# Fitting a helical minibinder to the strands of YwiB

The binding site on YwiB, a putative beta-barrel protein from Lentibacillus, mixes greasy leucines and methionines with charged and polar side chains. A binder has to cover the oily patches without stranding their polar neighbors away from water.

Target sequence: MKVAIELRTALDDQGQLEYHTTKAKGSLYQKGIKDVVIFEEDTEEGVIKNMLTIQSDKVSIKRTGAMTMHQQFSTERSTENVLRHPYGTIHMETDTQTIHYDQDAGHLTVDYAVKLNGQEPRQQQLEVLLVSDNGQEEER

Starting binder, 69 residues long: QKISPIIFELIILRRVSLRRARDIKEEMERRGEEDPESVKIVEDLEENIDAMSKIINQHDKLRREKENQ

Predicted starting complex, target first:
Amino acid sequence: MKVAIELRTALDDQGQLEYHTTKAKGSLYQKGIKDVVIFEEDTEEGVIKNMLTIQSDKVSIKRTGAMTMHQQFSTERSTENVLRHPYGTIHMETDTQTIHYDQDAGHLTVDYAVKLNGQEPRQQQLEVLLVSDNGQEEER
Amino acid sequence: QKISPIIFELIILRRVSLRRARDIKEEMERRGEEDPESVKIVEDLEENIDAMSKIINQHDKLRREKENQ
């Protein structure tokens, strides 16, 4: 199914709210307990290929381009986020508080904290909106 | 063109890391002690700050080259 994607990462750094928003078009594949969204972004570094995988208790995003970033979210355990670049690999720890996915509305939110080298966690939120992009008739 | 979501995250992570390293150094100076654990945390932060800076600077260089094309 073709979808329009809006993805926002929000973070709070000492009360200062900052955002990054991506708008893209891609494909949604719904496979039982698992939804997979594939989309590309044109950026100043070139094209980034994204694979978003959503389940009830875990979410992952793999971003591939000039560098690779793999973010994992689980409500059951801390996870590792890894950024791989020729100049270095950066390992981060992620503690996920909540995952909410309304499949019918195409709405995902993930509330989480990110920690590097034992430093104080930074609170962040991932929000994703998926909207049918090919004029499909609504199903009841 | 839009900033990469990866570069956005790195810019923020680098800023937070710089602040944390400074705070730890100032605490050690205030106490008059350089405990091994705090020194190690600062060294690890600075290594990661250096890696993040190199990645961000390469991105900025590539952007400037595209603008001058």

None of these binders has been made or tested; both the structures and the binding effects are computed. Each trial applies one or more substitutions to the working design, the best binder so far, and they carry forward only if the prediction improves.

## The contact faces of the two helices

In trial 1, the M52L variant is predicted to keep about the same affinity. Methionine and leucine both rest against target Ile90 from helix 2, so either hydrophobic side chain seems adequate. Met52 stays.

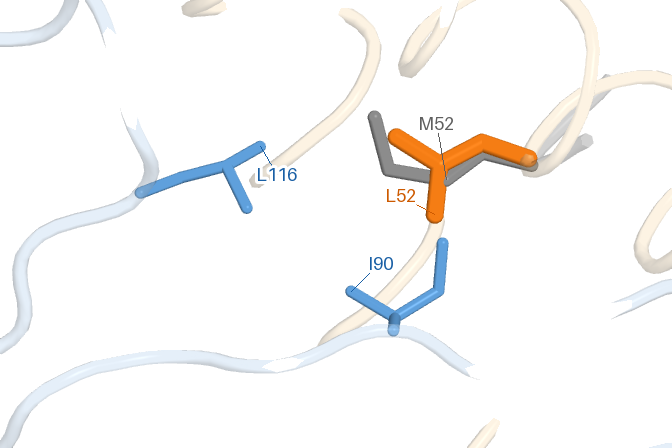
M52L beside target Ile90 and Leu116, with the old side chain gray, the new one orange and target residues blue. Only one of the repeated predictions is pictured each time, with dashes for its possible hydrogen bonds; the text counts only contacts that most of the models share.

Trial 2 combines S17M, R19Y and I55Y, and the model reports greatly impaired binding. Originally, binder Arg19 pairs with target Asp13, Ile55 sits against target Met67 and His85, and Ser17 grazes target Leu116. The variant cannot be placed reliably, so its contacts offer no explanation.

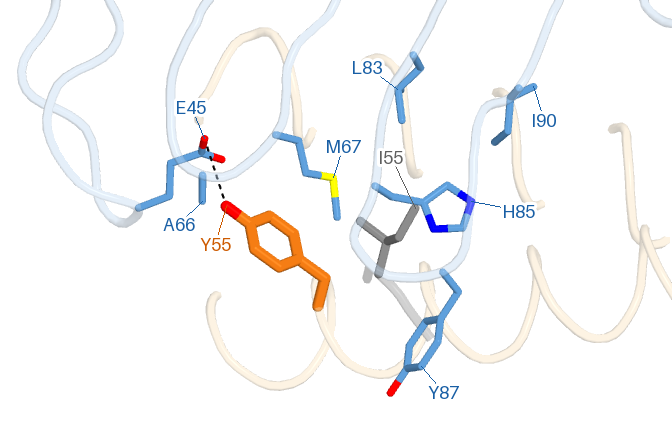
I55Y with target Met67, Leu83, His85 and Tyr87.

With F8M, R15I and S17G in trial 3, predicted association is disfavored relative to the working design. On helix 1, Phe8 covers target Leu11, Glu18, Tyr19 and His20, while Arg15 forms salt bridges to target Asp13 and Glu18. Neither replacement holds a lasting contact. Glycine may also loosen the helix, so the blame cannot be assigned.

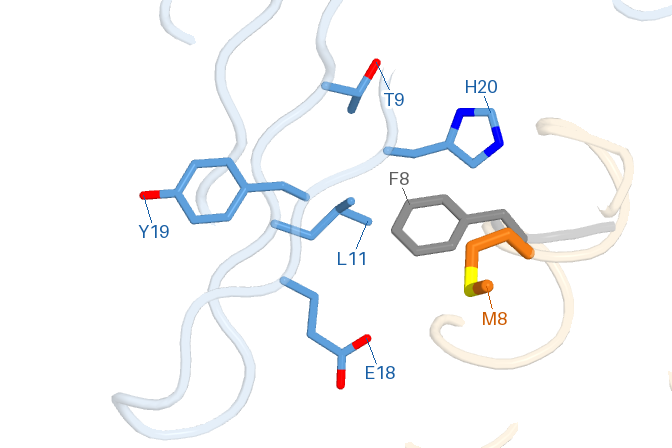
F8M with target Leu11, Glu18, Tyr19 and His20.

In trial 4, I12L with R20P is computed to be detrimental to binding. Binder position 12 keeps target Leu11 but trades target Arg122 for Glu18. The new Pro20 meets target Gln119, yet proline lacks the backbone NH that a helix uses for hydrogen bonding, which may outweigh that contact.

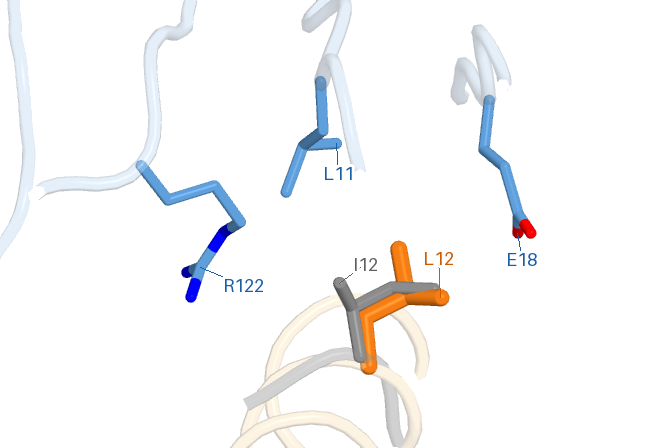
I12L with target Leu11, Glu18 and Arg122.

## Helix 1 and the target's strands

Trial 5, F8W with K66R, probably binds better than the working design, by the model's estimate. Binder Trp8 keeps phenylalanine's partners and also reaches target Thr9, while Arg66 preserves lysine's hydrogen bond to the backbone of target Glu44. The broader ring is a plausible contributor, though it is not tested alone. Both substitutions carry forward.

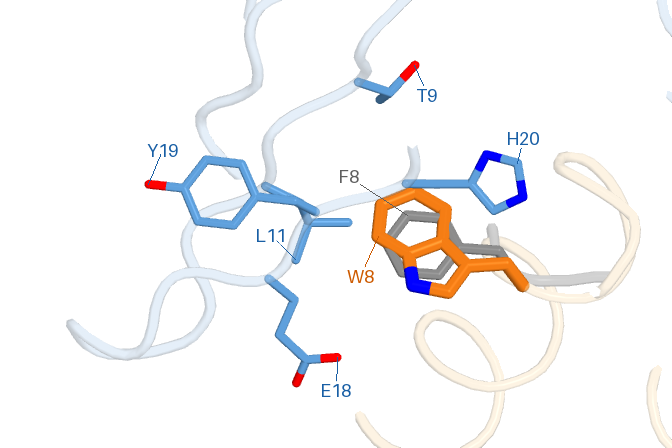
F8W with target Thr9, Leu11, Glu18, Tyr19 and His20.

In trial 6, the P5Y and I12P variant is expected to bind on par with the working design. Binder Tyr5 retains target His20 and Arg63, adds Thr9 and Met69, and hydrogen-bonds to target Gln71. Binder Pro12 keeps target Leu11 but loses Glu18. A gain and a loss may be cancelling, and neither substitution is kept.

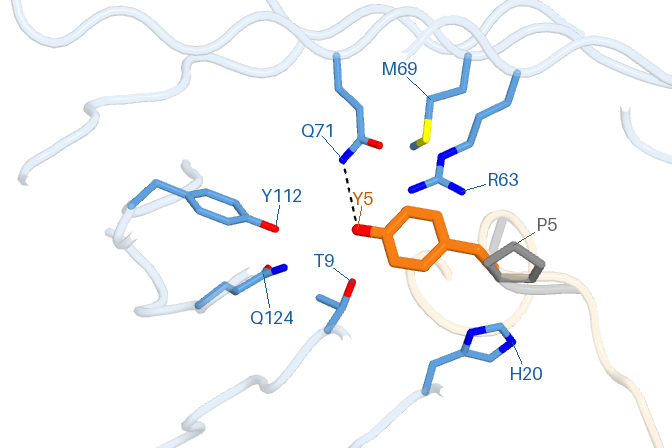
P5Y with target Thr9, His20, Arg63, Met69 and Gln71.

Trial 7's variant, R19Q with R66V, is predicted to lose affinity. Neutral Gln19 gives up the salt bridge to target Asp13 and the contact with Gln14, while Val66 drops the hydrogen bond to target Glu44. Either loss could matter, as could removing positive charge near these acidic residues.

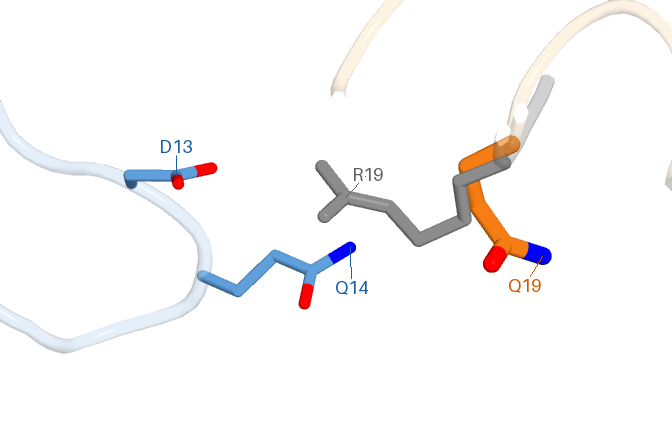
R19Q with target Asp13 and Gln14.

For P5Y, L13Y and K54R in trial 8, the model reports improved binding. Binder Tyr5 again reaches target Thr9, Met69 and Gln71. Where Leu13 touched only target Met92, Tyr13 adds target Leu11, Val114 and Leu116, plus a hydrogen bond to Gln124. On helix 2, Arg54 stays against target Tyr87 and gains a hydrogen bond to its backbone. Tyrosine's ring and hydroxyl seem suited to this mixed surface, but the credit is shared, and all three carry forward.

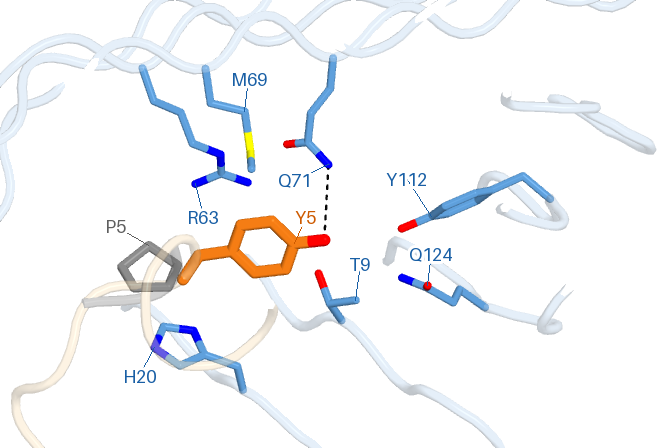
P5Y amid target Thr9, His20, Met69 and Gln71.

## Around the target's acidic side chains

With R19K in trial 9, modelled association is on par with the working design. Lysine loses the salt bridge to target Asp13 and only brushes Gln14, but it also avoids arginine's close approach to the positive target Arg122. That relief, or the retained charge, may compensate. Arg19 stays.

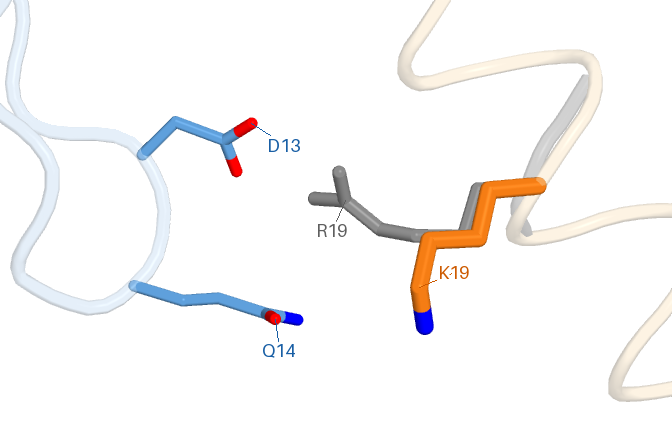
R19K with target Asp13 and Gln14.

In trial 10, S4H is predicted to be beneficial. In the loop before helix 1, serine touches target Thr43 and hydrogen-bonds to Glu45. Histidine instead hydrogen-bonds to target Glu41 and lies against Glu41, Thr43 and Ile48. Its polar ring probably helps by supplying both a bonding group and more packing surface. S4H joins the working design.

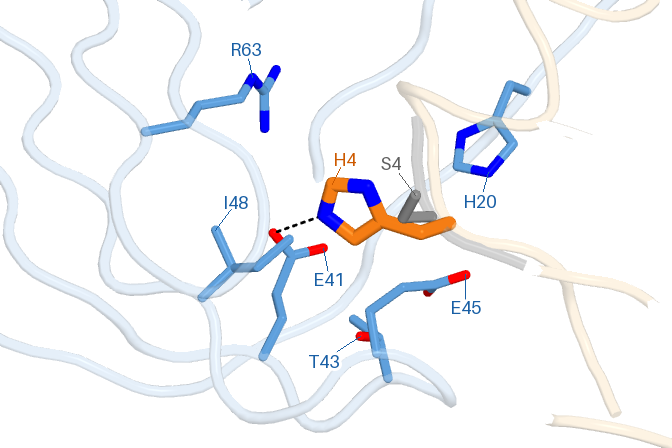
S4H with target Glu41, Thr43, Glu45 and Ile48.

## Along the length of helix 1

Trial 11, I12P, probably binds far worse than the working design, according to the model. Proline keeps target Leu11 but loses Glu18. Nearby, binder Trp8 loses a hydrogen bond to the backbone of target Tyr19, and binder Arg15 its salt bridge to target Glu18. This suggests a distorted helix, and hints that P5Y offset a penalty in trial 6.

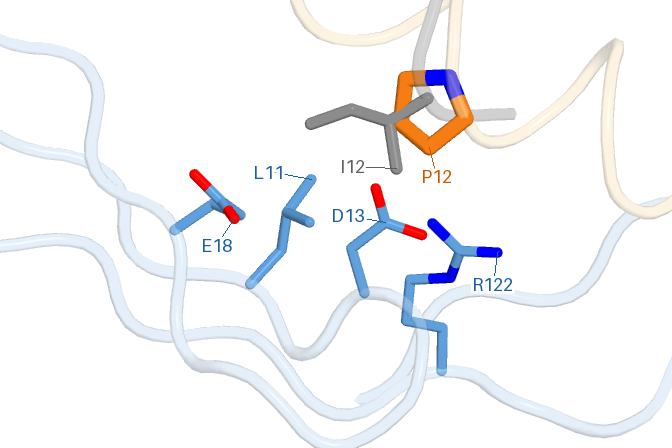
I12P with target Leu11, Asp13, Glu18 and Arg122.

In trial 12, the I6P and S17A variant is expected to show weaker binding. Binder Ile6 nestles among target Arg63, Met67, Met69 and Leu83, and the more compact proline no longer reaches Leu83. Alanine removes Ser17's hydrogen bond to target Gln119, and binder His4 also lets go of target Glu41. Any of these losses may contribute.

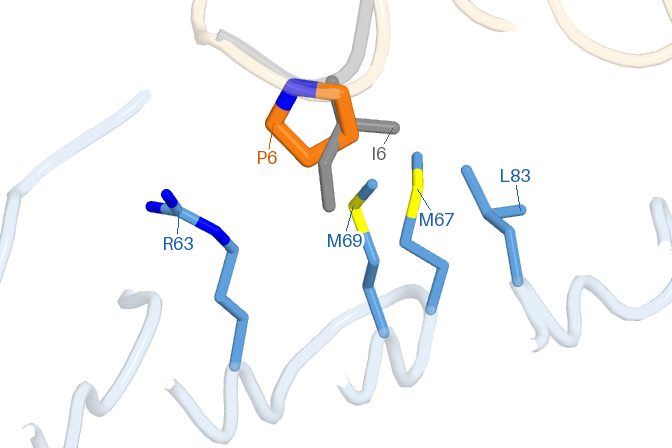
I6P with target Arg63, Met67, Met69 and Leu83.

Trial 13's variant, with I6P, E9L and V16M, is predicted to lose a great deal of affinity. Binder positions 9 and 16 previously made only glancing contacts; now Leu9 meets target Leu11, and Met16 meets target Asp13 and Arg122. However, Pro6 loses target Arg63 and Leu83, and the binder shifts on the site. The added hydrophobic contact apparently cannot make up for the disturbed fit.

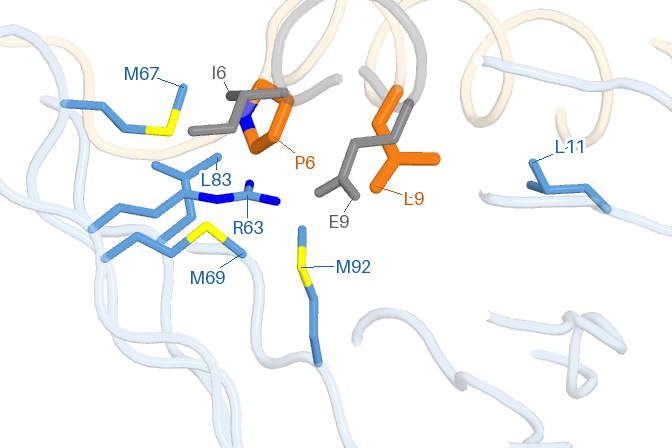
I6P and E9L with target Leu11, Arg63, Met67, Met69, Leu83 and Met92.

In trial 14, E9D is computed to be detrimental. Glutamate only skims target Met69 and Met92, whereas aspartate gains a salt bridge to target Arg122. Meanwhile, binder Trp8 and Tyr13 lose their hydrogen bonds to the target. The shorter acid, which is less comfortable in helices, may form its ion pair at their expense.

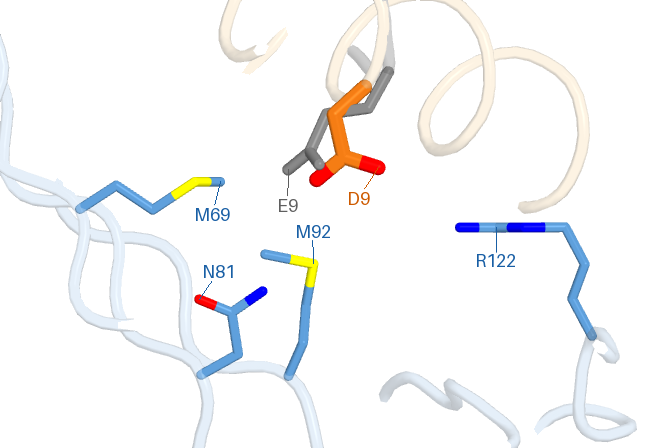
E9D with target Met69, Met92 and Arg122.

For W8H with R54W in trial 15, the model reports severely impaired binding. The pair shrinks the ring that spans target Thr9, Leu11 and Glu18 through His20, and removes the arginine bonded to target Tyr87. No trustworthy arrangement of the complex emerges, so the cause remains open.

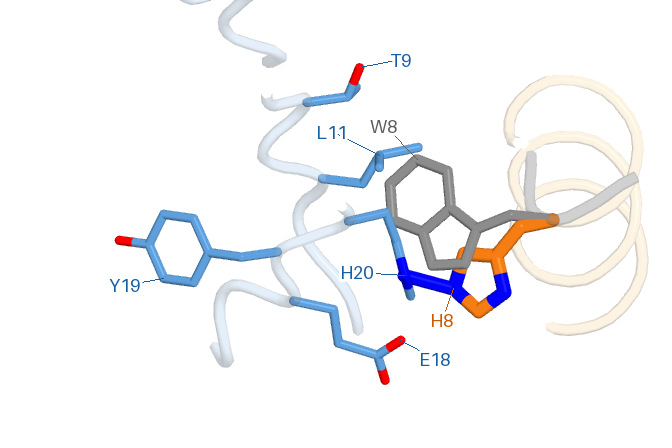
W8H with target Thr9, Leu11, Glu18, Tyr19 and His20.

In trial 16, the S17A and M28I variant is expected to bind about as well as the working design, and it is not adopted. Binder position 28 has no persistent target contact with either side chain. Ala17 forfeits the hydrogen bond to target Gln119 at little apparent cost, which points toward I6P as the likelier problem in trial 12.

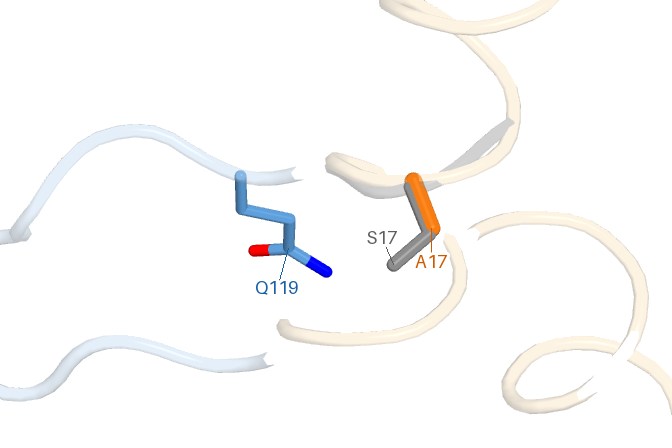
S17A with target Gln119.

## The whole interface

The best design comes from trial 10 and carries S4H, P5Y, F8W, L13Y, K54R and K66R. It is predicted to bind far better than the starting binder, with a confidently modelled interface.

Final sequence: QKIHYIIWELIIYRRVSLRRARDIKEEMERRGEEDPESVKIVEDLEENIDAMSRIINQHDKLRRERENQ

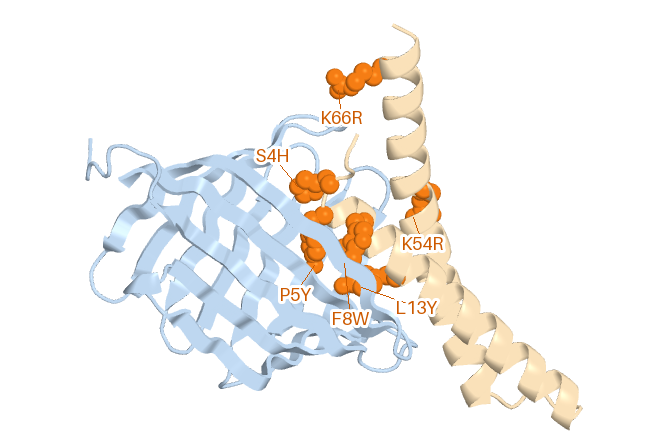
The final complex, with the target pale blue, the binder pale orange and side chains that differ from the start as orange spheres.

The predictions favor aromatic side chains that can also hydrogen-bond, in and just before helix 1: His4 at target Glu41, Tyr5 at target His20 and Gln71, Trp8 across target Leu11 and Tyr19, and Tyr13 at target Met92 and Gln124. Only His4's benefit is isolated by a single substitution. Between these rings, the binder's aliphatic Ile6, Ile7, Leu10 and Ile12 cover target methionines and leucines.

Around that core, the favored design sets Arg15 and Arg19 against target Asp13, and Arg66 against target Glu44, though lysine serves about equally at binder position 19. Helix 2 also supplies Arg54 for target Tyr87, and methionine or leucine at position 52 for target Ile90.

The predictions argue against proline within helix 1, most clearly at position 12, and against shortening binder Glu9 to aspartate. Combined substitutions also caution against smaller side chains at position 8 and against stripping positive charge near the target's acids. A new contact, even a salt bridge, has to be weighed against those it displaces.